The target is a KOW domain-containing protein from oysters (Ostreidae): RKMMSSPLSKELRQKYNVRSMPIRKDDEVQVVRGHYKGQQVGKIVQVYRKKFVVYIERIQREKANGASVHVGIHPSKVVIVKLKIDKDRKRILDRKARSRQITDKGKHTEESVAMES

The starting binder is an antibody Fv: VH: QVQLVQSGAEVKKPGASVKVSCKASGYTFTKFAINWMRQAPGQGLEWMGWILPVIRETKYADKFQGRVTFTLDTSISTAYMELSRLRSDDTAVYYCARMSYEQLGALVYWGQGTLVTVSS VL: DVVMTQSPLSLPVTLGQPASISCRSSQSLLASYGNQFLHWYLQKPGQSPQLLIYKASKRFSGVPDRFSGSGSGTDFTLKISRVEAEDVGVYYCMQSLQGRRTFGQGTKLEIK

Modelled complex:
Amino acid sequence: RKMMSSPLSKELRQKYNVRSMPIRKDDEVQVVRGHYKGQQVGKIVQVYRKKFVVYIERIQREKANGASVHVGIHPSKVVIVKLKIDKDRKRILDRKARSRQITDKGKHTEESVAMES
Amino acid sequence: QVQLVQSGAEVKKPGASVKVSCKASGYTFTKFAINWMRQAPGQGLEWMGWILPVIRETKYADKFQGRVTFTLDTSISTAYMELSRLRSDDTAVYYCARMSYEQLGALVYWGQGTLVTVSS
Amino acid sequence: DVVMTQSPLSLPVTLGQPASISCRSSQSLLASYGNQFLHWYLQKPGQSPQLLIYKASKRFSGVPDRFSGSGSGTDFTLKISRVEAEDVGVYYCMQSLQGRRTFGQGTKLEIK
Repeated sequence: RKMMSSPLSKELRQKYNVRSMPIRKDDEVQVVRGHYKGQQVGKIVQVYRKKFVVYIERIQREKANGASVHVGIHPSKVVIVKLKIDKDRKRILDRKARSRQITDKGKHTEESVAMES
Repeated sequence: QVQLVQSGAEVKKPGASVKVSCKASGYTFTKFAINWMRQAPGQGLEWMGWILPVIRETKYADKFQGRVTFTLDTSISTAYMELSRLRSDDTAVYYCARMSYEQLGALVYWGQGTLVTVSS
Repeated sequence: DVVMTQSPLSLPVTLGQPASISCRSSQSLLASYGNQFLHWYLQKPGQSPQLLIYKASKRFSGVPDRFSGSGSGTDFTLKISRVEAEDVGVYYCMQSLQGRRTFGQGTKLEIK
């Protein structure tokens, strides 16, 4: 089963040494591709795994009857700028950071990456 | 009560640079891009680009690529636009503006404008 | 880039009469699900531009109901049902598709 992952922002990549994370409700994202490419941060209000899209607050359309509904955005079109943190996410972040540290530290010039839980 | 307050008018010689500031208040500065526009005397509005503070991402209109730089000081909620190698046709009023996502990217909040005059 | 073309560029109008301004884009501004990335601004003499209409047809807060917007895709119209003296200025359409902006040339509205 494919994980619905999105890239992290430059600041988050530097902070956690992780390039991408599975996207979740309450993460904050920026739309960086497509018609809805925007210039502000929005919160994920729903992850729709069956259609492989996310719904982002305030990104909506009006139906013919005037009702507002969310526009589905593919995870590849967004960048995570703030992570909703809990124990499971810290574990995932730590595992990904450790794996990437091994790949990056072939020169043996840096202290080990601190684990966060 | 979103407000954008810009720095005062400037007079520059050709070849110099100018840096215009835009101080924001009334909202979370880091979550919204600041757009920059200019307007030469008697002419229309021209979009120069934007900067999004939270990820320090910039977008420049092709015409200004290589001459314009957008920067920030997040500690004082201020954006800056620097235009280099000034020419007389860079004489214009320069505006900052913040978009609104609910209005589909419309530029809702505008600064008061900064006149930059380039003359020998 | 999307090119925005306004007509007319100069619009003299008698007080109390209607006015109409056209804006055409080189690409469709209609997104999936019906959203339209077209907005109208008024720049009164000596002032910063102010938003009048967003999403092609929605009036911004505080804008009098004599202003209306219509159109879809590539062709858009701003109408003023009865022009008042305070409506003098330059009107711009602007597209915001995909995080870029392009303004029309502007339409200068004047009272005859």

The site centres on target loop residues His35 to Val41, along with neighbours including Glu28, Gln30, Arg58 to Glu62, Val71 and Val81. Binder residues are marked HC (heavy chain) or LC (light chain) and numbered sequentially along each chain; unmarked residues are the target's. All structures and outcomes here come from computer prediction, with nothing measured in a laboratory.

## Mutant 1

Problem: HC Ser100, in CDR-H3, grazes target Gln40. What does HC S100T do?

Solution: The modelled interface deteriorates relative to the start, and no reliable pose emerges. There may be too little room for threonine's extra methyl group.

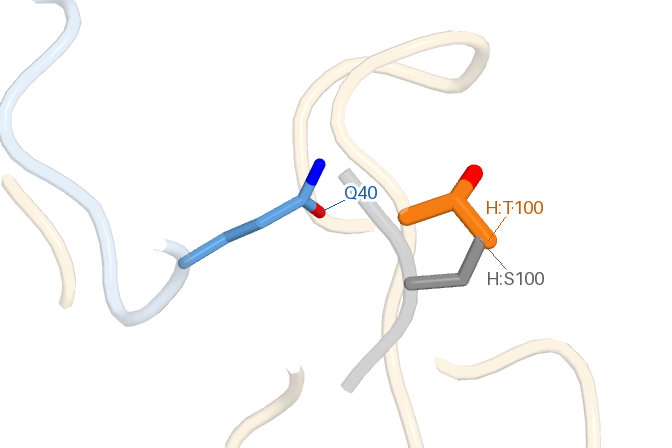
HC S100T beside Gln40, with the old side chain gray, the new one orange and target residues blue. The close-ups each come from a single predicted structure, whose polar contacts are dashed; a bond that most other predictions lack is treated as absent in the text.

## Mutant 2

Problem: LC Ala31, in CDR-L1, rests against His35 and Tyr36. How does LC A31T fare?

Solution: The modelled interface deteriorates. The binder's placement is uncertain, but a branched side chain could crowd the two rings.

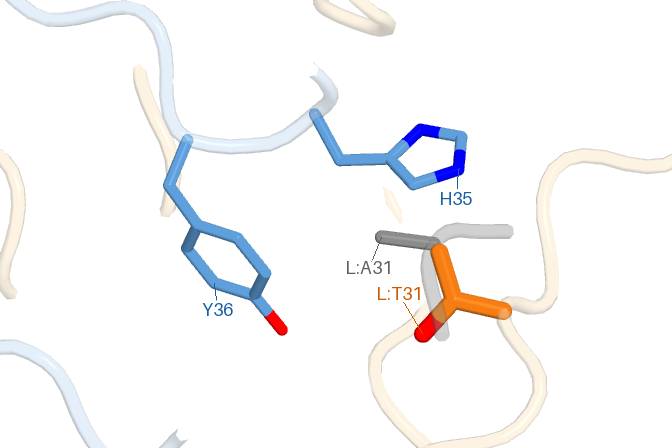
LC A31T with target His35 and Tyr36.

## Mutant 3

Problem: HC Asn35 hydrogen-bonds to Gln39, HC Leu52 touches Gln30, and HC Met99 lies against Gln39 and Gln40. What follows from HC N35Q + L52Q + M99L, one substitution in each heavy-chain CDR?

Solution: Together they make the modelled interface deteriorate, leaving the start as the running best. Without a dependable pose, the cause is unclear, though the fit around Gln39 may be disturbed.

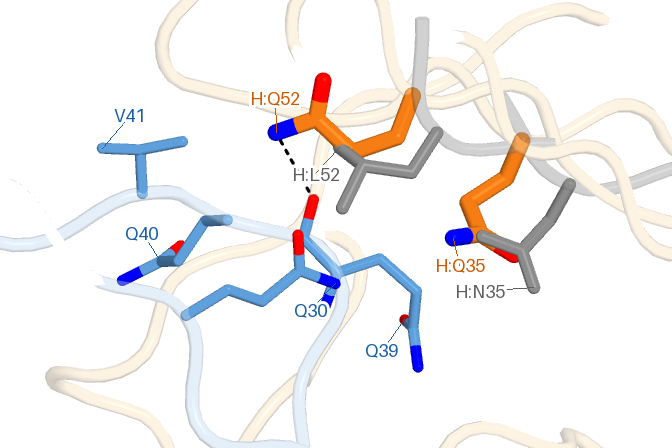
HC L52Q + N35Q with target Gln30, Gln39, Gln40 and Val41.

## Mutant 4

Problem: HC Val54, in CDR-H2, brushes Glu11, Val41 and Val81, while LC Tyr33, in CDR-L1, leans on Arg61 and Val71. What does HC V54A + LC Y33D do?

Solution: The modelled interface improves greatly, and this becomes the running best. LC Asp33 hydrogen-bonds to Tyr36 and still touches Val71, while HC Ala54 settles against Val81. HC Ala33 and HC Trp50 lose contact with Gln39. A short carboxylate plausibly suits the hydroxyl of Tyr36, although either substitution could contribute.

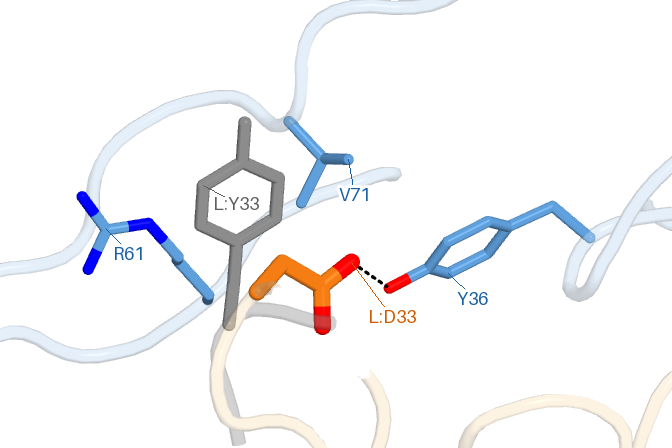
LC Y33D with target Tyr36, Arg61 and Val71.

## Mutant 5

Problem: HC Tyr101, in CDR-H3, contacts Gln40, and LC Asp33 bonds to Tyr36. How does HC Y101I + LC D33Y compare?

Solution: The modelled interface deteriorates sharply. HC Ile101 reaches Gln40, Arg58 and Ile59, but LC Tyr33 returns to Arg61 and Val71 without the Tyr36 hydrogen bond. That loss may outweigh the added packing.

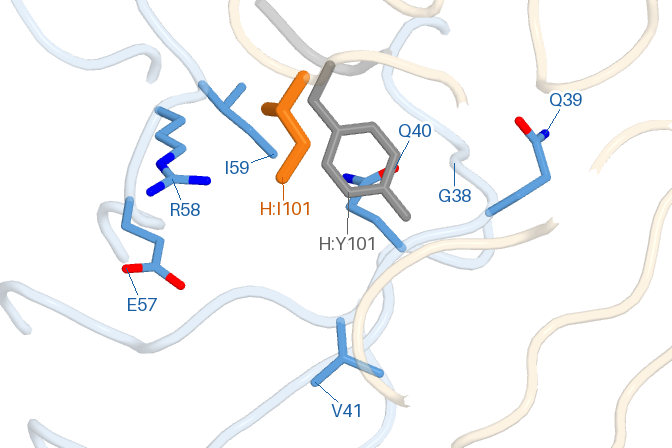
HC Y101I with target Gln40, Arg58, Ile59 and their neighbours.

## Mutant 6

Problem: HC Glu57, in CDR-H2, lies just within reach of Val32 and Lys37. What happens with HC E57F?

Solution: A large deterioration of the modelled interface follows. The phenylalanine finds no lasting partner. Probably a negative charge suits the surroundings of Lys37 better than a hydrophobic ring does.

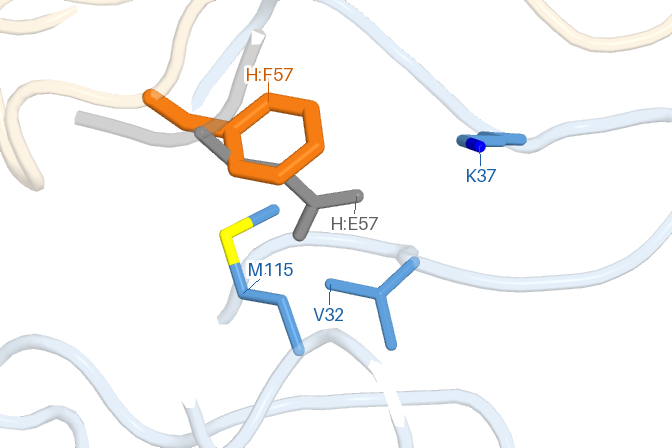
HC E57F with target Val32, Lys37 and Met115.

## Mutant 7

Problem: HC Tyr101 meets Gln40, while HC Leu104 and LC Asp33 both engage Tyr36. What comes of HC Y101W + HC L104G + LC D33Y?

Solution: The modelled interface deteriorates markedly. HC Trp101 contacts Gln39 and Gln40, but HC Gly104 makes no stable contact, and LC Tyr33 touches Tyr36 without a hydrogen bond. Poorer support for Tyr36 is a plausible cause.

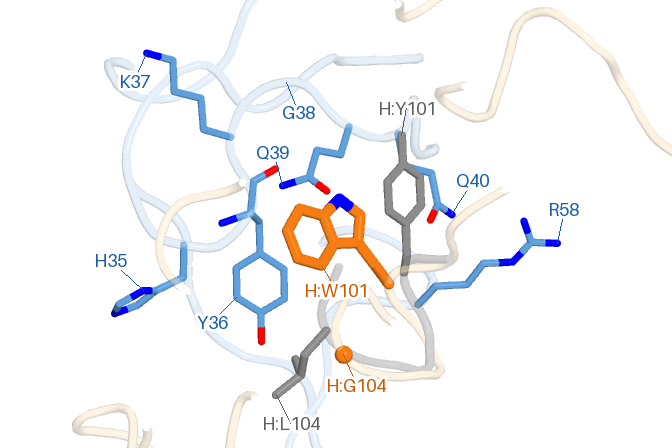
HC Y101W + L104G with target His35 to Gln40 and Arg58.

## Mutant 8

Problem: In the running best, HC Tyr101 rests on Gln40. What does HC Y101I do alone?

Solution: The modelled interface improves, and the substitution is carried forward. Isoleucine fits against Gln39, Gln40, Arg58 and Ile59, with a backbone hydrogen bond to Gln40. Its compact shape seems to nestle better than the ring. This also points to LC D33Y as the harmful part of mutant 5.

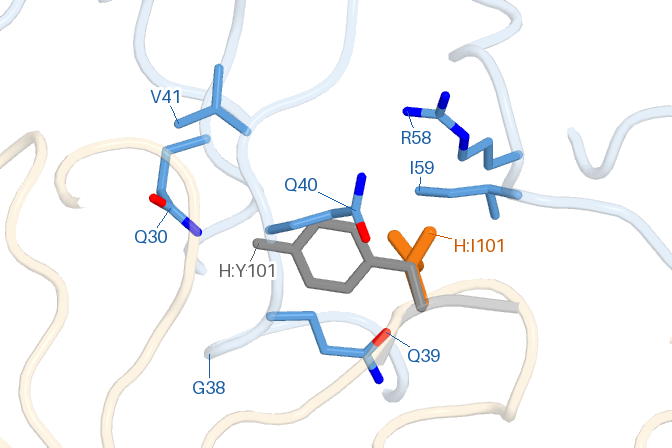
HC Y101I with target Gln39, Gln40, Arg58, Ile59 and nearby residues.

## Mutant 9

Problem: HC Met99 touches Gln39, LC Asp33 bonds to Tyr36, and LC Phe37 lies against His35 and Tyr36. How does HC M99Y + LC D33Q + LC F37S fare?

Solution: The modelled interface deteriorates severely, with no trustworthy pose to inspect. Removing an aromatic partner of His35 and Tyr36 may matter, but the three effects cannot be separated.

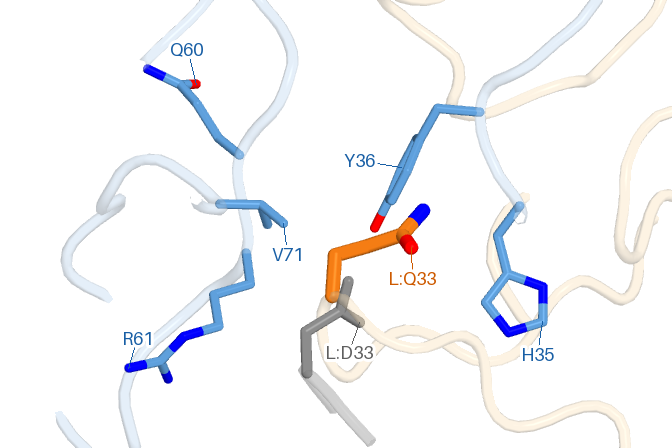
LC D33Q, overlaid on the earlier design's pose, near target Tyr36, Arg61 and Val71.

## Mutant 10

Problem: HC Phe32 contacts Gln40, HC Leu52 meets Gln30 and Gly38, and HC Glu57 skims Val32. What results from HC F32Y + L52V + E57S?

Solution: Here the modelled interface deteriorates greatly. HC Tyr32 keeps Gln40, HC Val52 shifts to Gln39, and HC Ser57 has no consistent partner. Shorter reach and lost charge in CDR-H2 could both contribute.

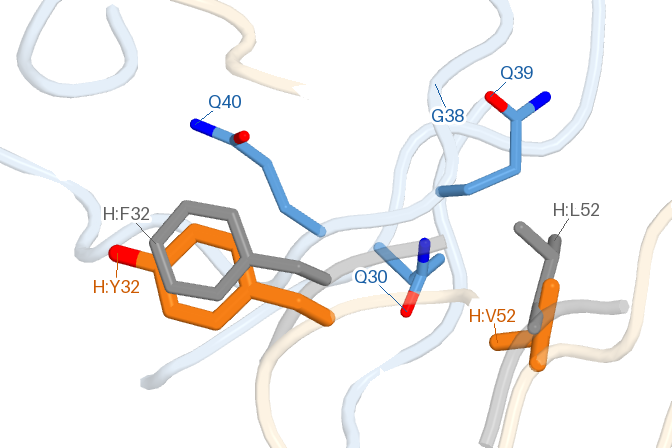
HC L52V + F32Y with target Gln30 and Gly38 to Gln40.

## Mutant 11

Problem: HC Ile101 contacts Gln39, Gln40, Arg58 and Ile59. LC Asn35 touches Arg61 and hydrogen-bonds to Tyr36 and the Gln60 backbone. What does HC I101L + LC N35T do?

Solution: The modelled interface deteriorates. HC Leu101 retains only Arg58, and LC Thr35 only the Tyr36 bond. Each stops bridging two stretches of the target, which may explain the decline.

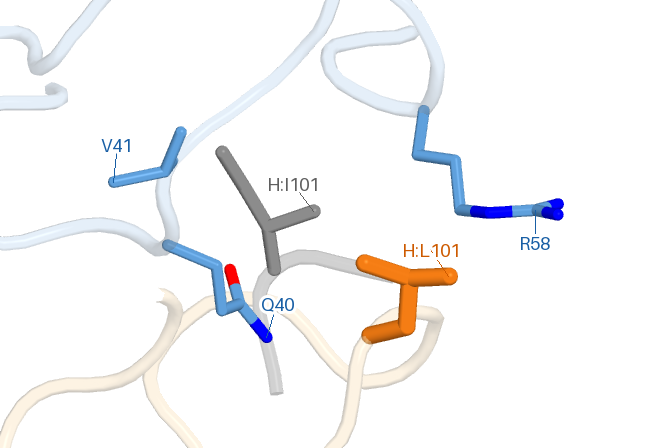
HC I101L with target Gln40, Val41 and Arg58, the old binder superimposed on the new pose.

## Mutant 12

Problem: LC Asp33 bonds to Tyr36 and touches Val71. What is the effect of LC D33W?

Solution: With this change the modelled interface deteriorates steeply. Tryptophan leans on Arg61 and gives up both earlier contacts. As with tyrosine, a large ring apparently cannot replace the small hydrogen-bond acceptor.

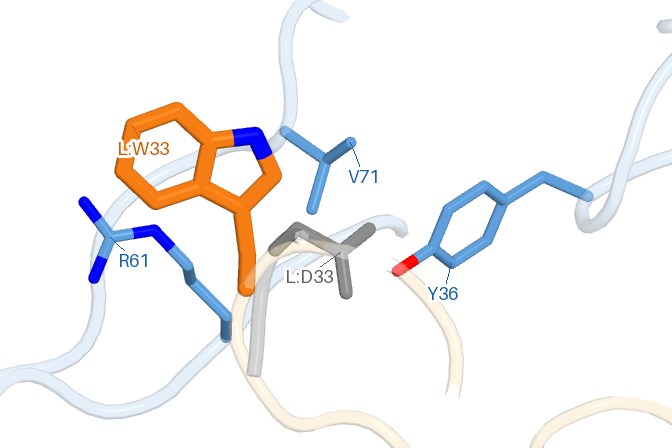
LC D33W with target Tyr36, Arg61 and Val71.

## Mutant 13

Problem: HC Ser100 grazes Gln40, HC Ile101 spans Gln39, Gln40, Arg58 and Ile59, and LC Gln98, in CDR-L3, touches His35. How does HC S100G + HC I101R + LC Q98G compare?

Solution: The modelled interface improves, and all three substitutions join the running best. LC Gly98 forms a backbone-to-backbone hydrogen bond with His35. HC Arg101 keeps the backbone bond to Gln40 and lies against Arg58 despite their like charges, while HC Glu57 gains a salt bridge to Lys37. The glycines may let the loops settle closer, but no single substitution can be credited.

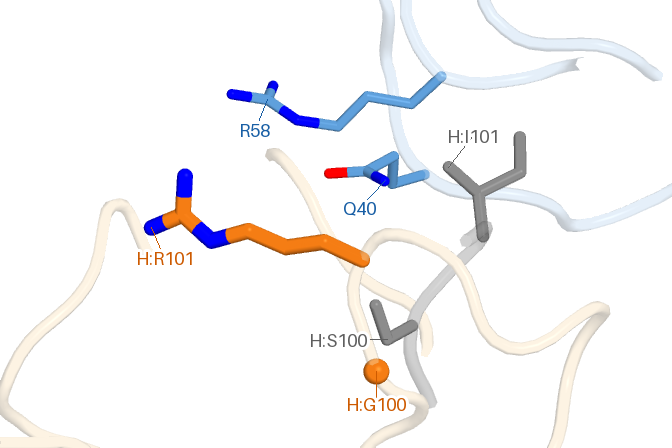
HC I101R + S100G with target Gln40 and Arg58, the old binder superimposed on the new pose.

## Mutant 14

Problem: HC Lys31, in CDR-H1, makes a salt bridge with Glu28 and a backbone bond with Val41. LC Phe37 contacts His35 and Tyr36. What follows from HC K31N + LC F37S?

Solution: The modelled interface deteriorates strongly. HC Asn31 keeps Val41 but loses the salt bridge, and LC Ser37 holds neither ring. Either loss, or both, could be responsible.

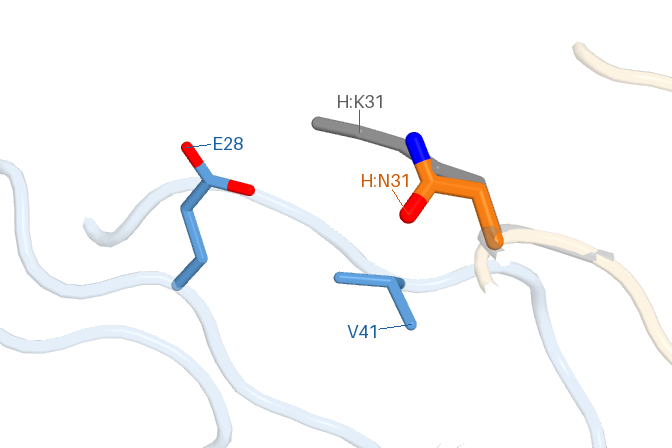
HC K31N with target Glu28 and Val41.

## Mutant 15

Problem: HC Leu104, in CDR-H3, sits against Tyr36. What does HC L104I do?

Solution: The modelled interface is essentially unchanged, so the running best keeps leucine. Isoleucine preserves the Tyr36 contact and adds Gln39, while HC Met99 loses Gly38. Either hydrophobic isomer appears to serve.

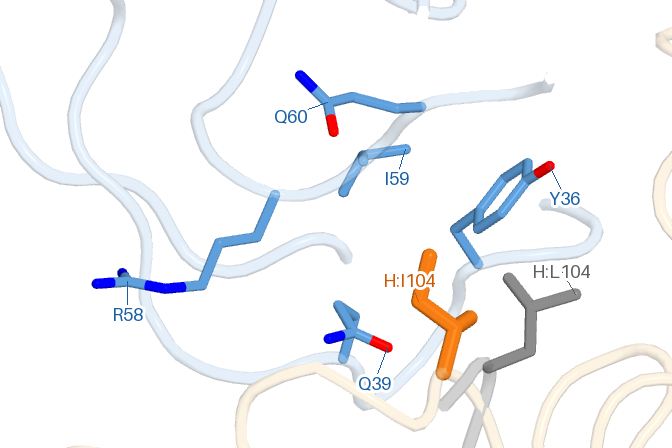
HC L104I with target Tyr36, Gln39 and Arg58 to Gln60.

## The design and its lessons

Mutant 13 ranks best overall, with a confidently modelled interface that improves greatly on the start. It carries HC V54A + S100G + Y101R and LC Y33D + Q98G.

Its sequence is: VH: QVQLVQSGAEVKKPGASVKVSCKASGYTFTKFAINWMRQAPGQGLEWMGWILPAIRETKYADKFQGRVTFTLDTSISTAYMELSRLRSDDTAVYYCARMGREQLGALVYWGQGTLVTVSS VL: DVVMTQSPLSLPVTLGQPASISCRSSQSLLASDGNQFLHWYLQKPGQSPQLLIYKASKRFSGVPDRFSGSGSGTDFTLKISRVEAEDVGVYYCMQSLGGRRTFGQGTKLEIK

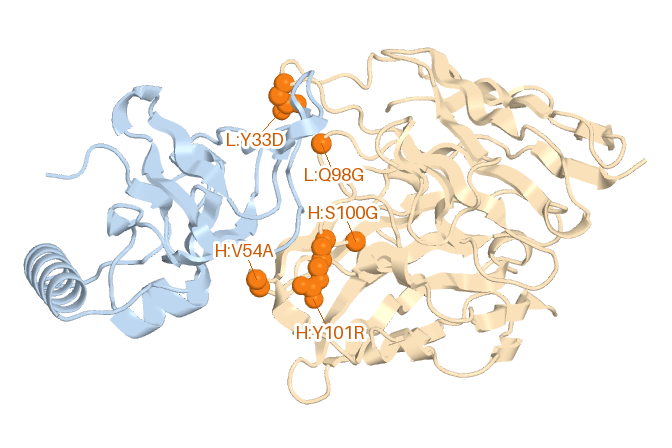
The final complex, with the target pale blue, the binder pale orange and side chains that differ from the start as orange spheres.

The predictions favor a binder that surrounds target His35 and Tyr36. The clearest preference is for aspartate at LC 33, hydrogen-bonded to Tyr36. Leucine or isoleucine suits HC 104. Combined substitutions suggest, less firmly, keeping the hydrogen bonds of LC Asn35 and the ring of LC Phe37.

Along Lys37 to Val41, the predictions favor glutamate at HC 57 and, at HC 101, a residue that reaches both Gln40 and Arg58: isoleucine, or arginine when accompanied by glycines at HC 100 and LC 98. The best model also keeps HC Lys31 paired with Glu28, HC Leu52 against Gln30 and HC Met99 against Gln39. The predictions argue against large aromatic rings at LC 33, phenylalanine at HC 57, and threonine in place of the small residues at HC 100 and LC 31.